# Mutating a nanobody against an IFT140 propeller protein

Target, an IFT140 first beta-propeller domain-containing protein from Percomorphaceae: MAVYFDHPIDAPESSGAPIQLTWHPVSPVLAVASSSPSSGGTVDVYMQQGDFVEKCHLERSYQPTVVHWHPTKPVLAVGWGNGEVILLTYPSGDHTALPNTHSVSCTLLKWSGLGSRLVTGDQVKTRFESHRSRL

Starting binder, a nanobody (VHH): QVQLQESGGGLVQAGGSLRLSCVASGRIFSNFLMVWFRQAPGKERKFVAAILRAATAEAESVKGRFTISRDNAKNTVHLQMNSLKPEDTAVYYCHSVDRDTRKQYWGKGTQVTVSS

The two are predicted to dock like this:
């Protein structure tokens, strides 16, 4: 088991997580994933009229790292800095954690083109590949 | 209180470009979500592009053609529209959301007409 580790490794600091904005491809909603100064990280959903969807507010002590809307259904996949993946349904606010996803920051999250599958992954820094989940 | 005023609309031939501006009277903090919407005749108002701090997003129908940007020193948000098509014809509205108070502000809109 000889693997080269000559590359300098900078562990990303969670305090600099980017803000992400993403439109639903068919529904008139915008997902906003951001750092919260008071609590770590938030996800909110805004409707076309500019209204904040109260039930769709998510807040965690870790920051959201990646988000992706289902291509046709009003379901947002949210990946977090601790590796958790949450599915959030607009407008009800129902949300479910996917089991056994990741133990480090989730960095890849994409629905298949028909929305029948969700690919998830993290940034293990050698040969670890993305982990897939079917919904 | 924030008041928003759009400008830069007009008549343009297909394939042309326009640059819309939205000037705010009052303070726009960096934590305000700024959004361009458009409404074609007889249709619902739809998202075009949004910006929050340095993060931006464009609707799929305009991605690669439209770019949102902001100039904090001038309290202004811009929408650069390139490769315009007749289906881009609409009234374009500037919209602002104060994420702390959830107050929302709308401009009066500016007409964009793209002829073939």
């Amino acid at each position: 088991m000889a693997v080269y580790f000559d590359h300098p490794i900078d562990a990303p600091e969670s305090s600099g997580a980017p803000i992400q904005l993403t439109w639903h491809p068919v529904s008139p909603v915008l997902a906003v994933a951001s750092s919260s100064p008071s609590s770590g990280g938030t996800v909110d959903v805004y409707m076309q009229q500019g209204d904040f969807v109260e039930k769709c507010h998510l807040e965690r002590s870790y920051q959201p790292t990646v988000v992706h809307w289902h291509p046709t259904k009003p379901v947002l996949a949210v990946g977090w800095g601790n590796g958790e993946v949450i599915l959030l349904t607009y407008p009800s606010g129902d949300h479910t954690a996917l089991p056994n996803t990741h133990s480090v920051s989730c960095t890849l999250l994409k629905w298949s083109g028909l929305g029948s599958r969700l690919v998830t992954g993290d940034q293990v820094k050698t040969r670890f590949e993305s982990h897939r989940s079917r919904l | 209180q924030v008041q928003l005023q759009e400008s830069g609309g007009g008549l343009v031939q297909a394939g042309g470009s326009l640059r819309l501006s939205c000037v705010a009277s009052g303070r726009i903090f960096s934590n305000f979500l700024m959004v361009w919407f458009r409404q074609a005749p007889g249709k619902e108002r739809k998202f075009v592009a949004a910006i929050l701090r340095a993060a931006t997003a464009e609707a799929e129908s305009v991605k690669g053609r439209f770019t949102i940007s902001r100039d904090n020193a001038k309290n202004t948000v811009h929408l650069q529209m390139n490769s315009l098509k007749p289906e881009d014809t609409a009234v374009y509205y500037c919209h602002s959301v104060d994420r702390d108070t959830r107050k929302q502000y709308w401009g009066k809109g500016t007409q964009v007409t793209v002829s073939s």

The site spanned target strands bearing Leu21, Trp23 and Tyr46, and loops bearing Ile19, Gln48 and Phe52. Numbering ran sequentially along each chain, without an antibody scheme. All structures and binding changes were computed predictions, with nothing measured. Each mutant was built on and compared with the baseline, the best design up to that point.

## CDR2 and CDR3 at the edges of the site

The first mutation, Arg53→Asn, replaced a CDR2 residue that lay against the target's Ile19. It was expected to make binding about the same, and the baseline stayed. Asn53 found no steady partner, while the binder's Val97 picked up target Phe52. The arginine's contact appeared dispensable.

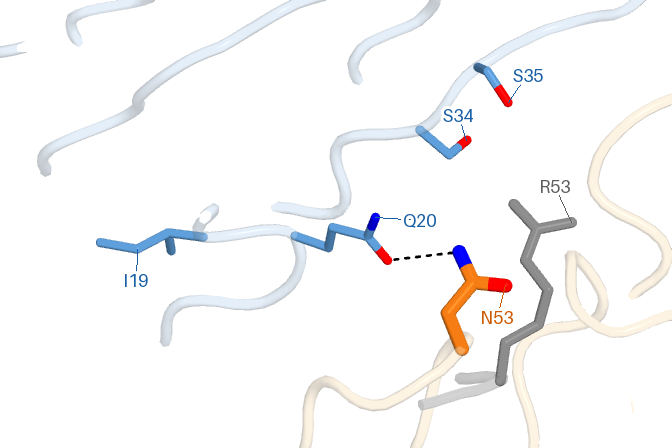
Arg53→Asn near target Ile19 and Ser35, with the old side chain gray, the new one orange and target residues blue. In every panel, a dashed line is a polar contact in that particular model; the text counts only contacts that most of the models share.

Leu33→Val + Gln104→Val altered a CDR1 leucine resting on target Leu30 and Tyr46, and a CDR3 glutamine hydrogen-bonded to the backbone of target Gly50. With both, the binder was predicted to bind far less avidly. The model could not place it reliably. Valine has less reach than leucine and no side-chain hydrogen-bond donor, but the two effects could not be separated.

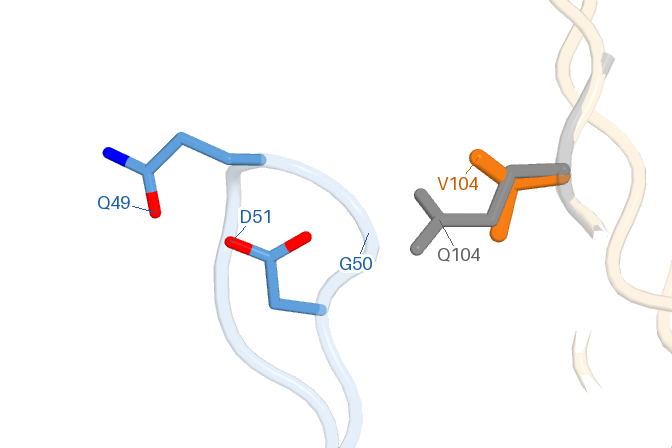
Gln104→Val near target Gln49, Gly50 and Asp51, with the mutant laid onto the earlier pose.

Arg99→Met removed a CDR3 hydrogen bond to target Ser34. This mutant outperformed the baseline in the model and replaced it. Met99 settled against target Phe52, as did the binder's Val97. A flexible, nonpolar chain probably suited that aromatic ring better than a charged one.

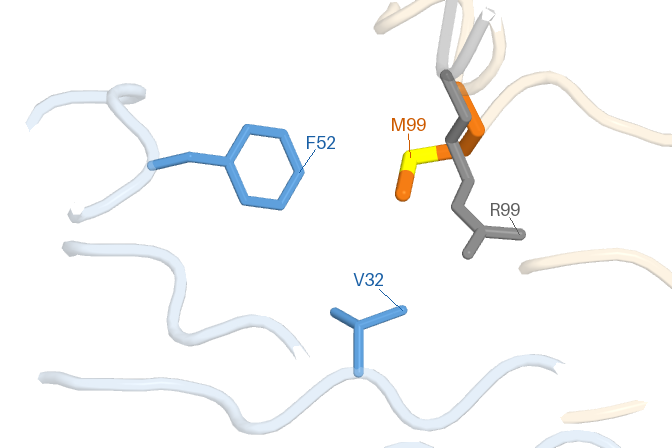
Arg99→Met beside target Val32 and Phe52, with the old binder laid onto the new pose.

Arg53→Tyr + Gln104→His changed the residues contacting target Ile19 and Gly50, respectively. Introducing them decreased the predicted affinity. Tyr53 still met Ile19, but His104 only grazed Gly50. The pose shifted, bringing the binder's His95 onto Gly50 and taking its Val97 off target Tyr46. Either ring may have fitted awkwardly.

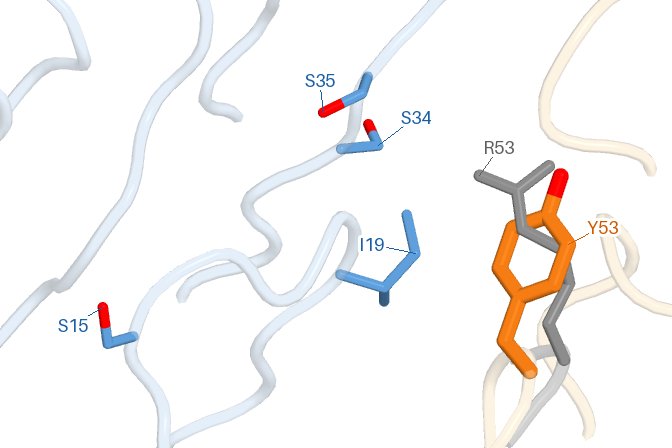
Arg53→Tyr near target Ile19, Ser34 and Ser35.

## Around the target's Leu21 and Tyr46

In Ala50→Val + His95→Asn, the alanine had just brushed target Leu21 and Leu30, and the histidine had hydrogen-bonded to target Tyr46. The pair was expected to weaken binding. Val50 pressed on both leucines and Asn95 kept the bond, but the binder moved. Its Glu44 gained a hydrogen bond to target Gln49, while its Leu33 left Leu21 and its Ala55 left target Ile19. Extra bulk at position 50 may have displaced neighboring contacts.

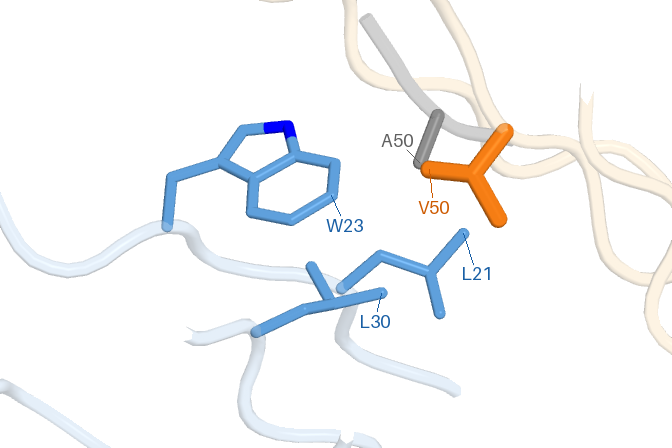
Ala50→Val facing target Leu21, Trp23 and Leu30.

Leu52→Ser + Val97→Phe altered two nonpolar contacts, the leucine's with target Ile19 and Leu21 and the valine's with target Tyr46 and Phe52. With these, modelled binding was far weaker, and no dependable pose emerged. Serine would cover the aliphatic patch poorly, and phenylalanine might crowd the two rings. Either could have been responsible.

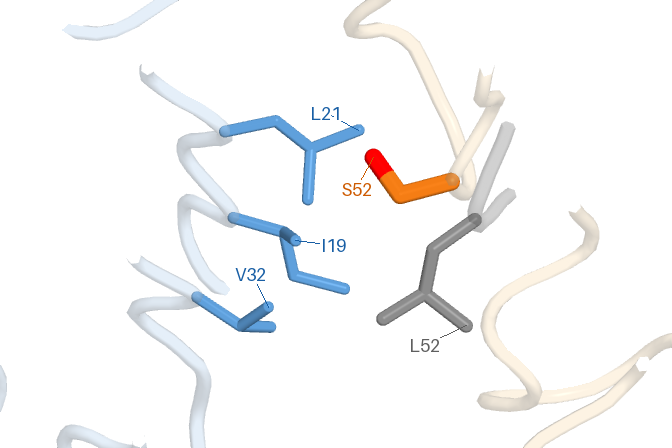
Leu52→Ser near target Ile19, Leu21 and Val32.

Arg53→His + Ala55→Lys involved two residues on target Ile19, the alanine also touching Leu21. The binder bearing them underperformed the baseline in the prediction. His53 held Ile19, but Lys55 only skimmed the patch. The binder's Gln104 lost its hydrogen bond, although its Phe37 and Met99 reached target Gly50 and Val32, respectively. A long, charged chain plausibly fitted worse than alanine's methyl group.

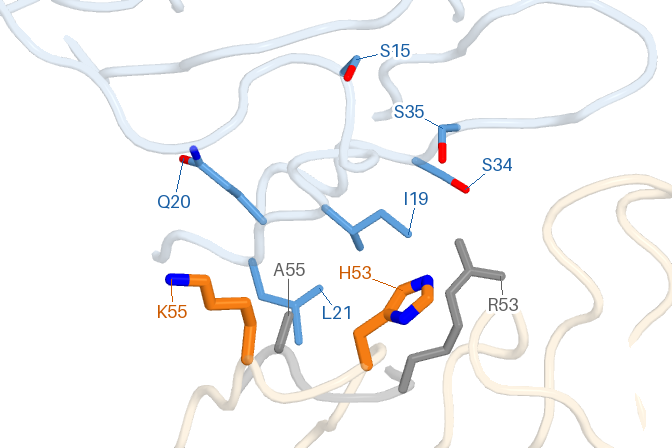
Arg53→His + Ala55→Lys around target Ile19, Gln20 and Leu21.

Ile51→Leu exchanged a residue in marginal contact with target Leu21. It left the predicted affinity essentially unchanged and was not kept. Leu51 remained peripheral, which probably explained the tolerance, though the binder's Val97 slipped off target Tyr46.

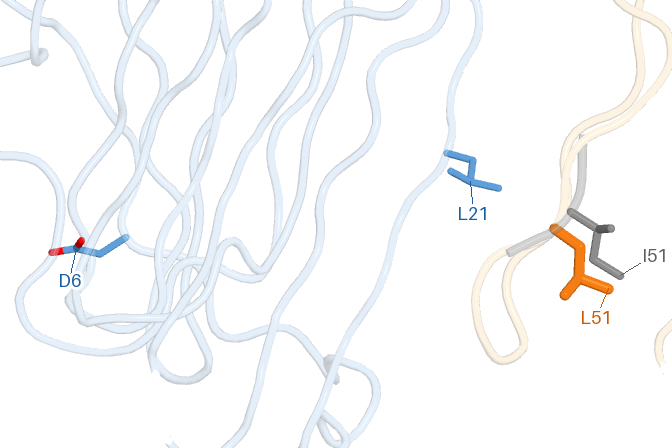
Ile51→Leu near target Asp6 and Leu21.

Ile51→Phe + Met99→Ser changed that same isoleucine and the methionine on target Phe52. Adding both was expected to loosen binding. Phe51 hardly reached target Leu21, and Ser99 merely brushed target Ser34 and Thr42. The pose shifted, and the binder's Phe37 gained target Gln49 and Gly50. Losing the methionine's cover of Phe52 was a likely cost, though it was not isolated.

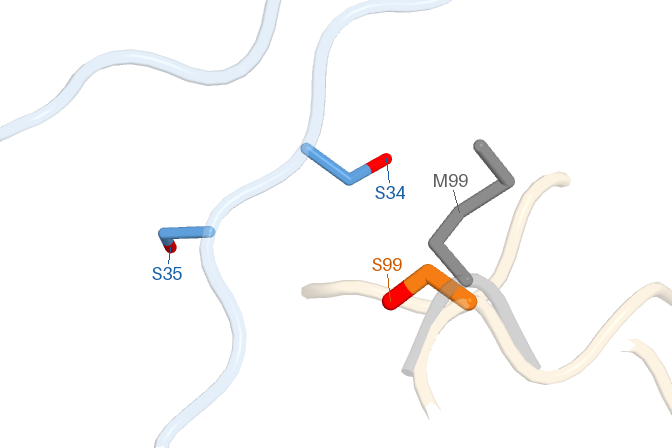
Met99→Ser near target Ser34 and Ser35, with the old binder laid onto the new pose.

## The loops around the target's Phe52

In Ala54→Val + Arg102→Tyr, the alanine had no stable contact, while the arginine lay on target Phe52 and formed a salt bridge with target Asp44. With this pair, the binder was predicted to bind far less avidly. Its placement became uncertain. Tyrosine cannot supply a positive charge, so the lost salt bridge was a reasonable suspect, although Val54 could have contributed.

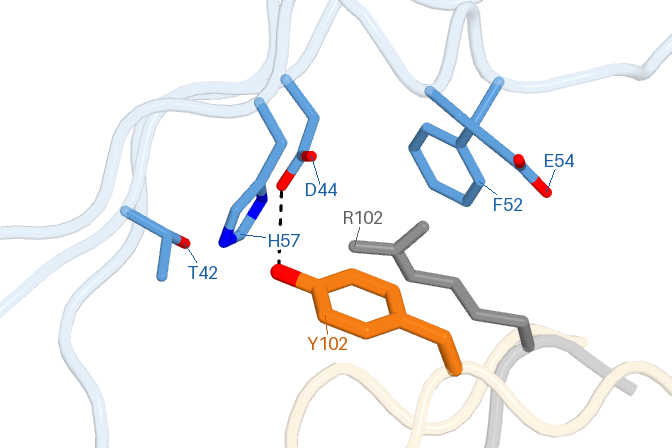
Arg102→Tyr among target Asp44, Phe52 and Glu54.

Phe29→Tyr added a hydroxyl to a CDR1 residue with no lasting target contact. The mutant performed like the baseline in the model and was set aside. Tyr29 also found no partner, presumably because it lay outside the interface.

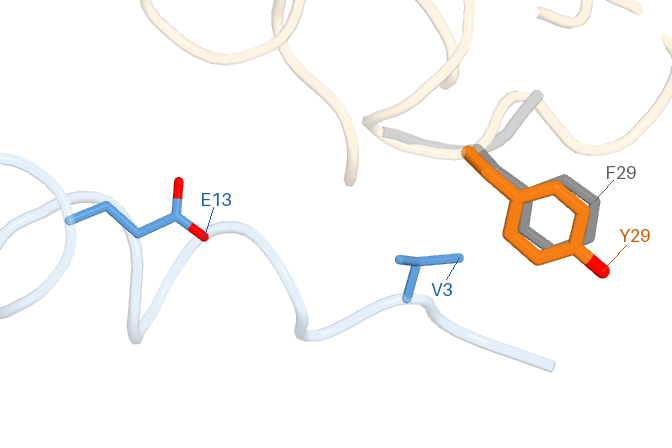
Phe29→Tyr with target Val3 and Glu13.

Val97→Thr + Gln104→Ser replaced the valine on target Tyr46 and Phe52 and the glutamine bonded to target Gly50. Introducing them increased the predicted affinity, and this became the baseline. Thr97 kept only Phe52, and Ser104 scarcely touched Gly50, which the binder's His95 now contacted. The glutamine's hydrogen bond was evidently not essential. A smaller residue may have let CDR3 settle differently, but neither mutation could be credited alone.

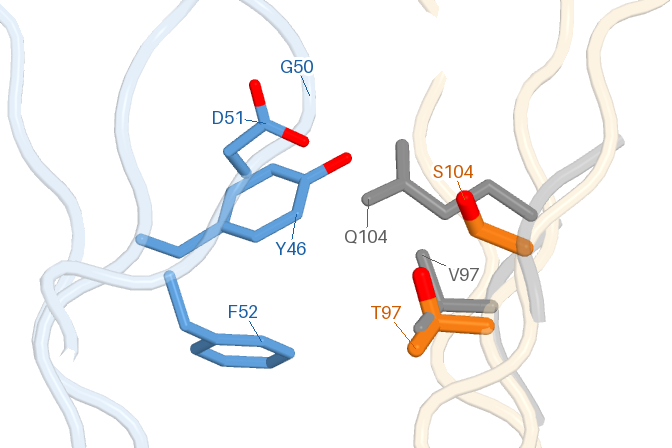
Val97→Thr + Gln104→Ser near target Tyr46, Gly50 and Phe52.

Leu33→Arg + Met99→Thr changed the residues resting on target Tyr46 and Phe52, respectively. Together they were expected to make binding much weaker. No trustworthy pose remained. A charge on a nonpolar surface, a shorter reach toward Phe52, or both could have been the cause.

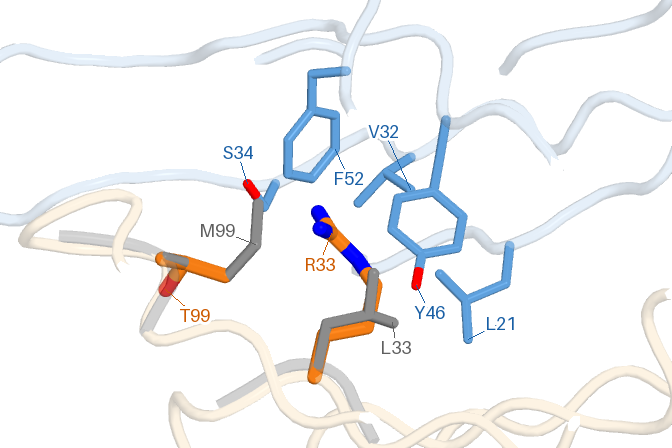
Leu33→Arg + Met99→Thr near target Val32, Tyr46 and Phe52, with the mutant laid onto the earlier pose.

Arg53→Gln + Met99→Leu replaced the methionine on target Phe52 and an arginine that touched target Ile19 and, in this baseline, hydrogen-bonded to the backbone of target Ser35. With these, predicted binding fell sharply. The Ile19 and Phe52 contacts survived, and the hydrogen bond did not. That hardly explained so large a drop, so leucine's branched shape may have mattered.

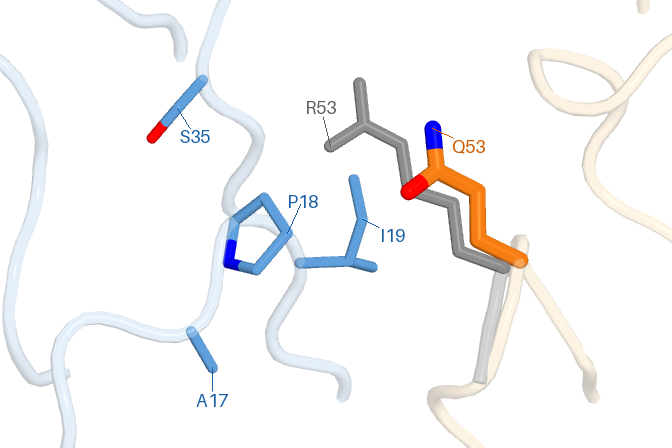
Arg53→Gln near target Pro18, Ile19 and Ser35.

## CDR2 along the target's strand

Thr56→Ala + Ala59→Trp altered residues in faint contact with target Leu21 and Trp23, respectively. The binder bearing them outperformed the baseline in the model and was carried forward. Ala56 stayed marginal, whereas Trp59 lay against target Trp23 and Pro28, and the binder's Phe47 gained a backbone hydrogen bond to target Gln48. Indole rings pair well with aromatics and proline, making Trp59 the likelier contributor, though it was not tested alone.

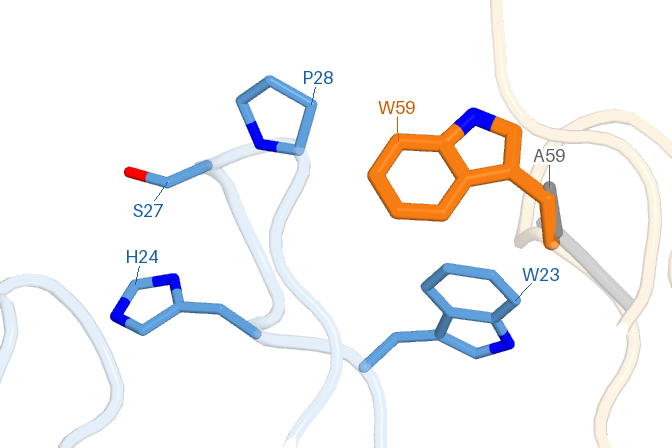
Ala59→Trp beside target Trp23, His24 and Pro28.

Trp59→Ala + Met99→Leu removed that indole from target Trp23 and Pro28 and exchanged the methionine on target Phe52. Introducing the pair greatly decreased the predicted affinity. Ala59 only grazed Trp23, while Leu99 kept Phe52. The binder's Leu33 gained target Leu21, but its Ala57 left Trp23 and its Arg45 lost a backbone hydrogen bond to target Gln48. The missing indole probably hurt, and both Leu99 mutants had fared much worse, casting suspicion on leucine too.

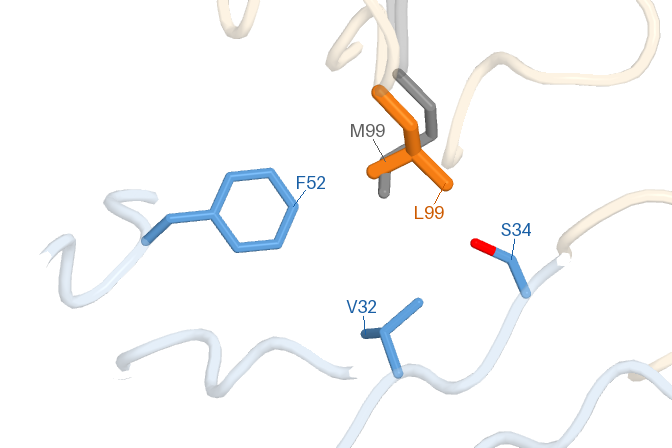
Met99→Leu near target Val32, Ser34 and Phe52.

Leu52→Met + Arg53→Trp changed two residues on target Ile19, the leucine also covering Leu21. They were expected to weaken binding and were not kept. Both new residues touched Ile19, but Met52 missed Leu21, which the binder's Leu33 picked up. Leucine may have bridged the patch better, or Trp53 may have been too bulky.

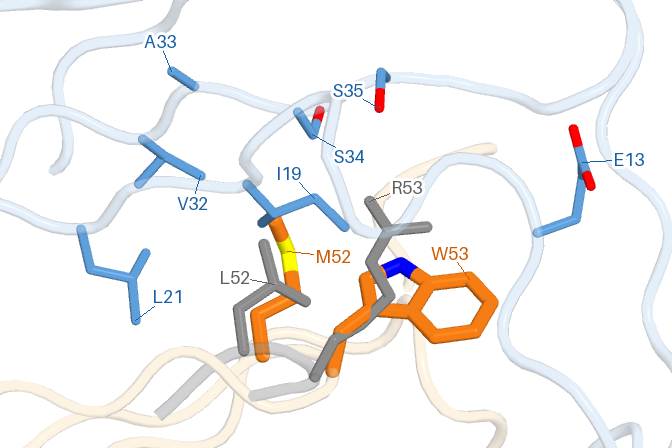
Leu52→Met + Arg53→Trp around target Ile19, Leu21 and Val32.

## What this target wants

The best design carried Thr56→Ala + Ala59→Trp + Val97→Thr + Arg99→Met + Gln104→Ser. Its modelled interface was confident, and it was predicted to bind far better than the starting binder.

Final binder: QVQLQESGGGLVQAGGSLRLSCVASGRIFSNFLMVWFRQAPGKERKFVAAILRAAAAEWESVKGRFTISRDNAKNTVHLQMNSLKPEDTAVYYCHSTDMDTRKSYWGKGTQVTVSS

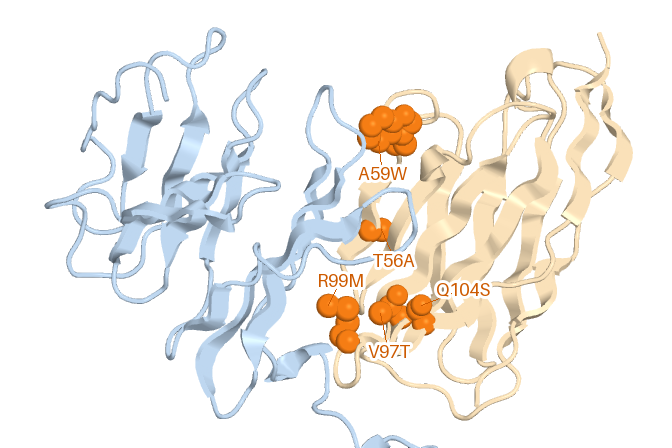
The final complex, with the target pale blue, the binder pale orange and side chains that differ from the start as orange spheres.

The predictions favored nonpolar cover over much of the site. The binder's Leu52 and small Ala55 sat on target Ile19 and Leu21, and its large Trp59 on target Trp23 and Pro28. Its Leu33 and His95 met target Tyr46. The framework residues Phe37, Arg45 and Phe47, never mutated, held the target's Gln48 loop.

At target Phe52, the predictions favored flexible Met99, the only gain traced to a single mutation, beside compact Thr97 and a positive Arg102 paired with target Asp44. A small serine at binder position 104 did well alongside Thr97, while positions 29, 51 and 53 each tolerated a single substitution without benefit.

The predictions disfavored mutants with shorter or branched residues at binder position 99, replacements for Leu33, Leu52 or Arg102, rings at 53, or added bulk at 50, 55 or 97. Each of these warnings came from paired mutations, so the blame on any one position remained an inference.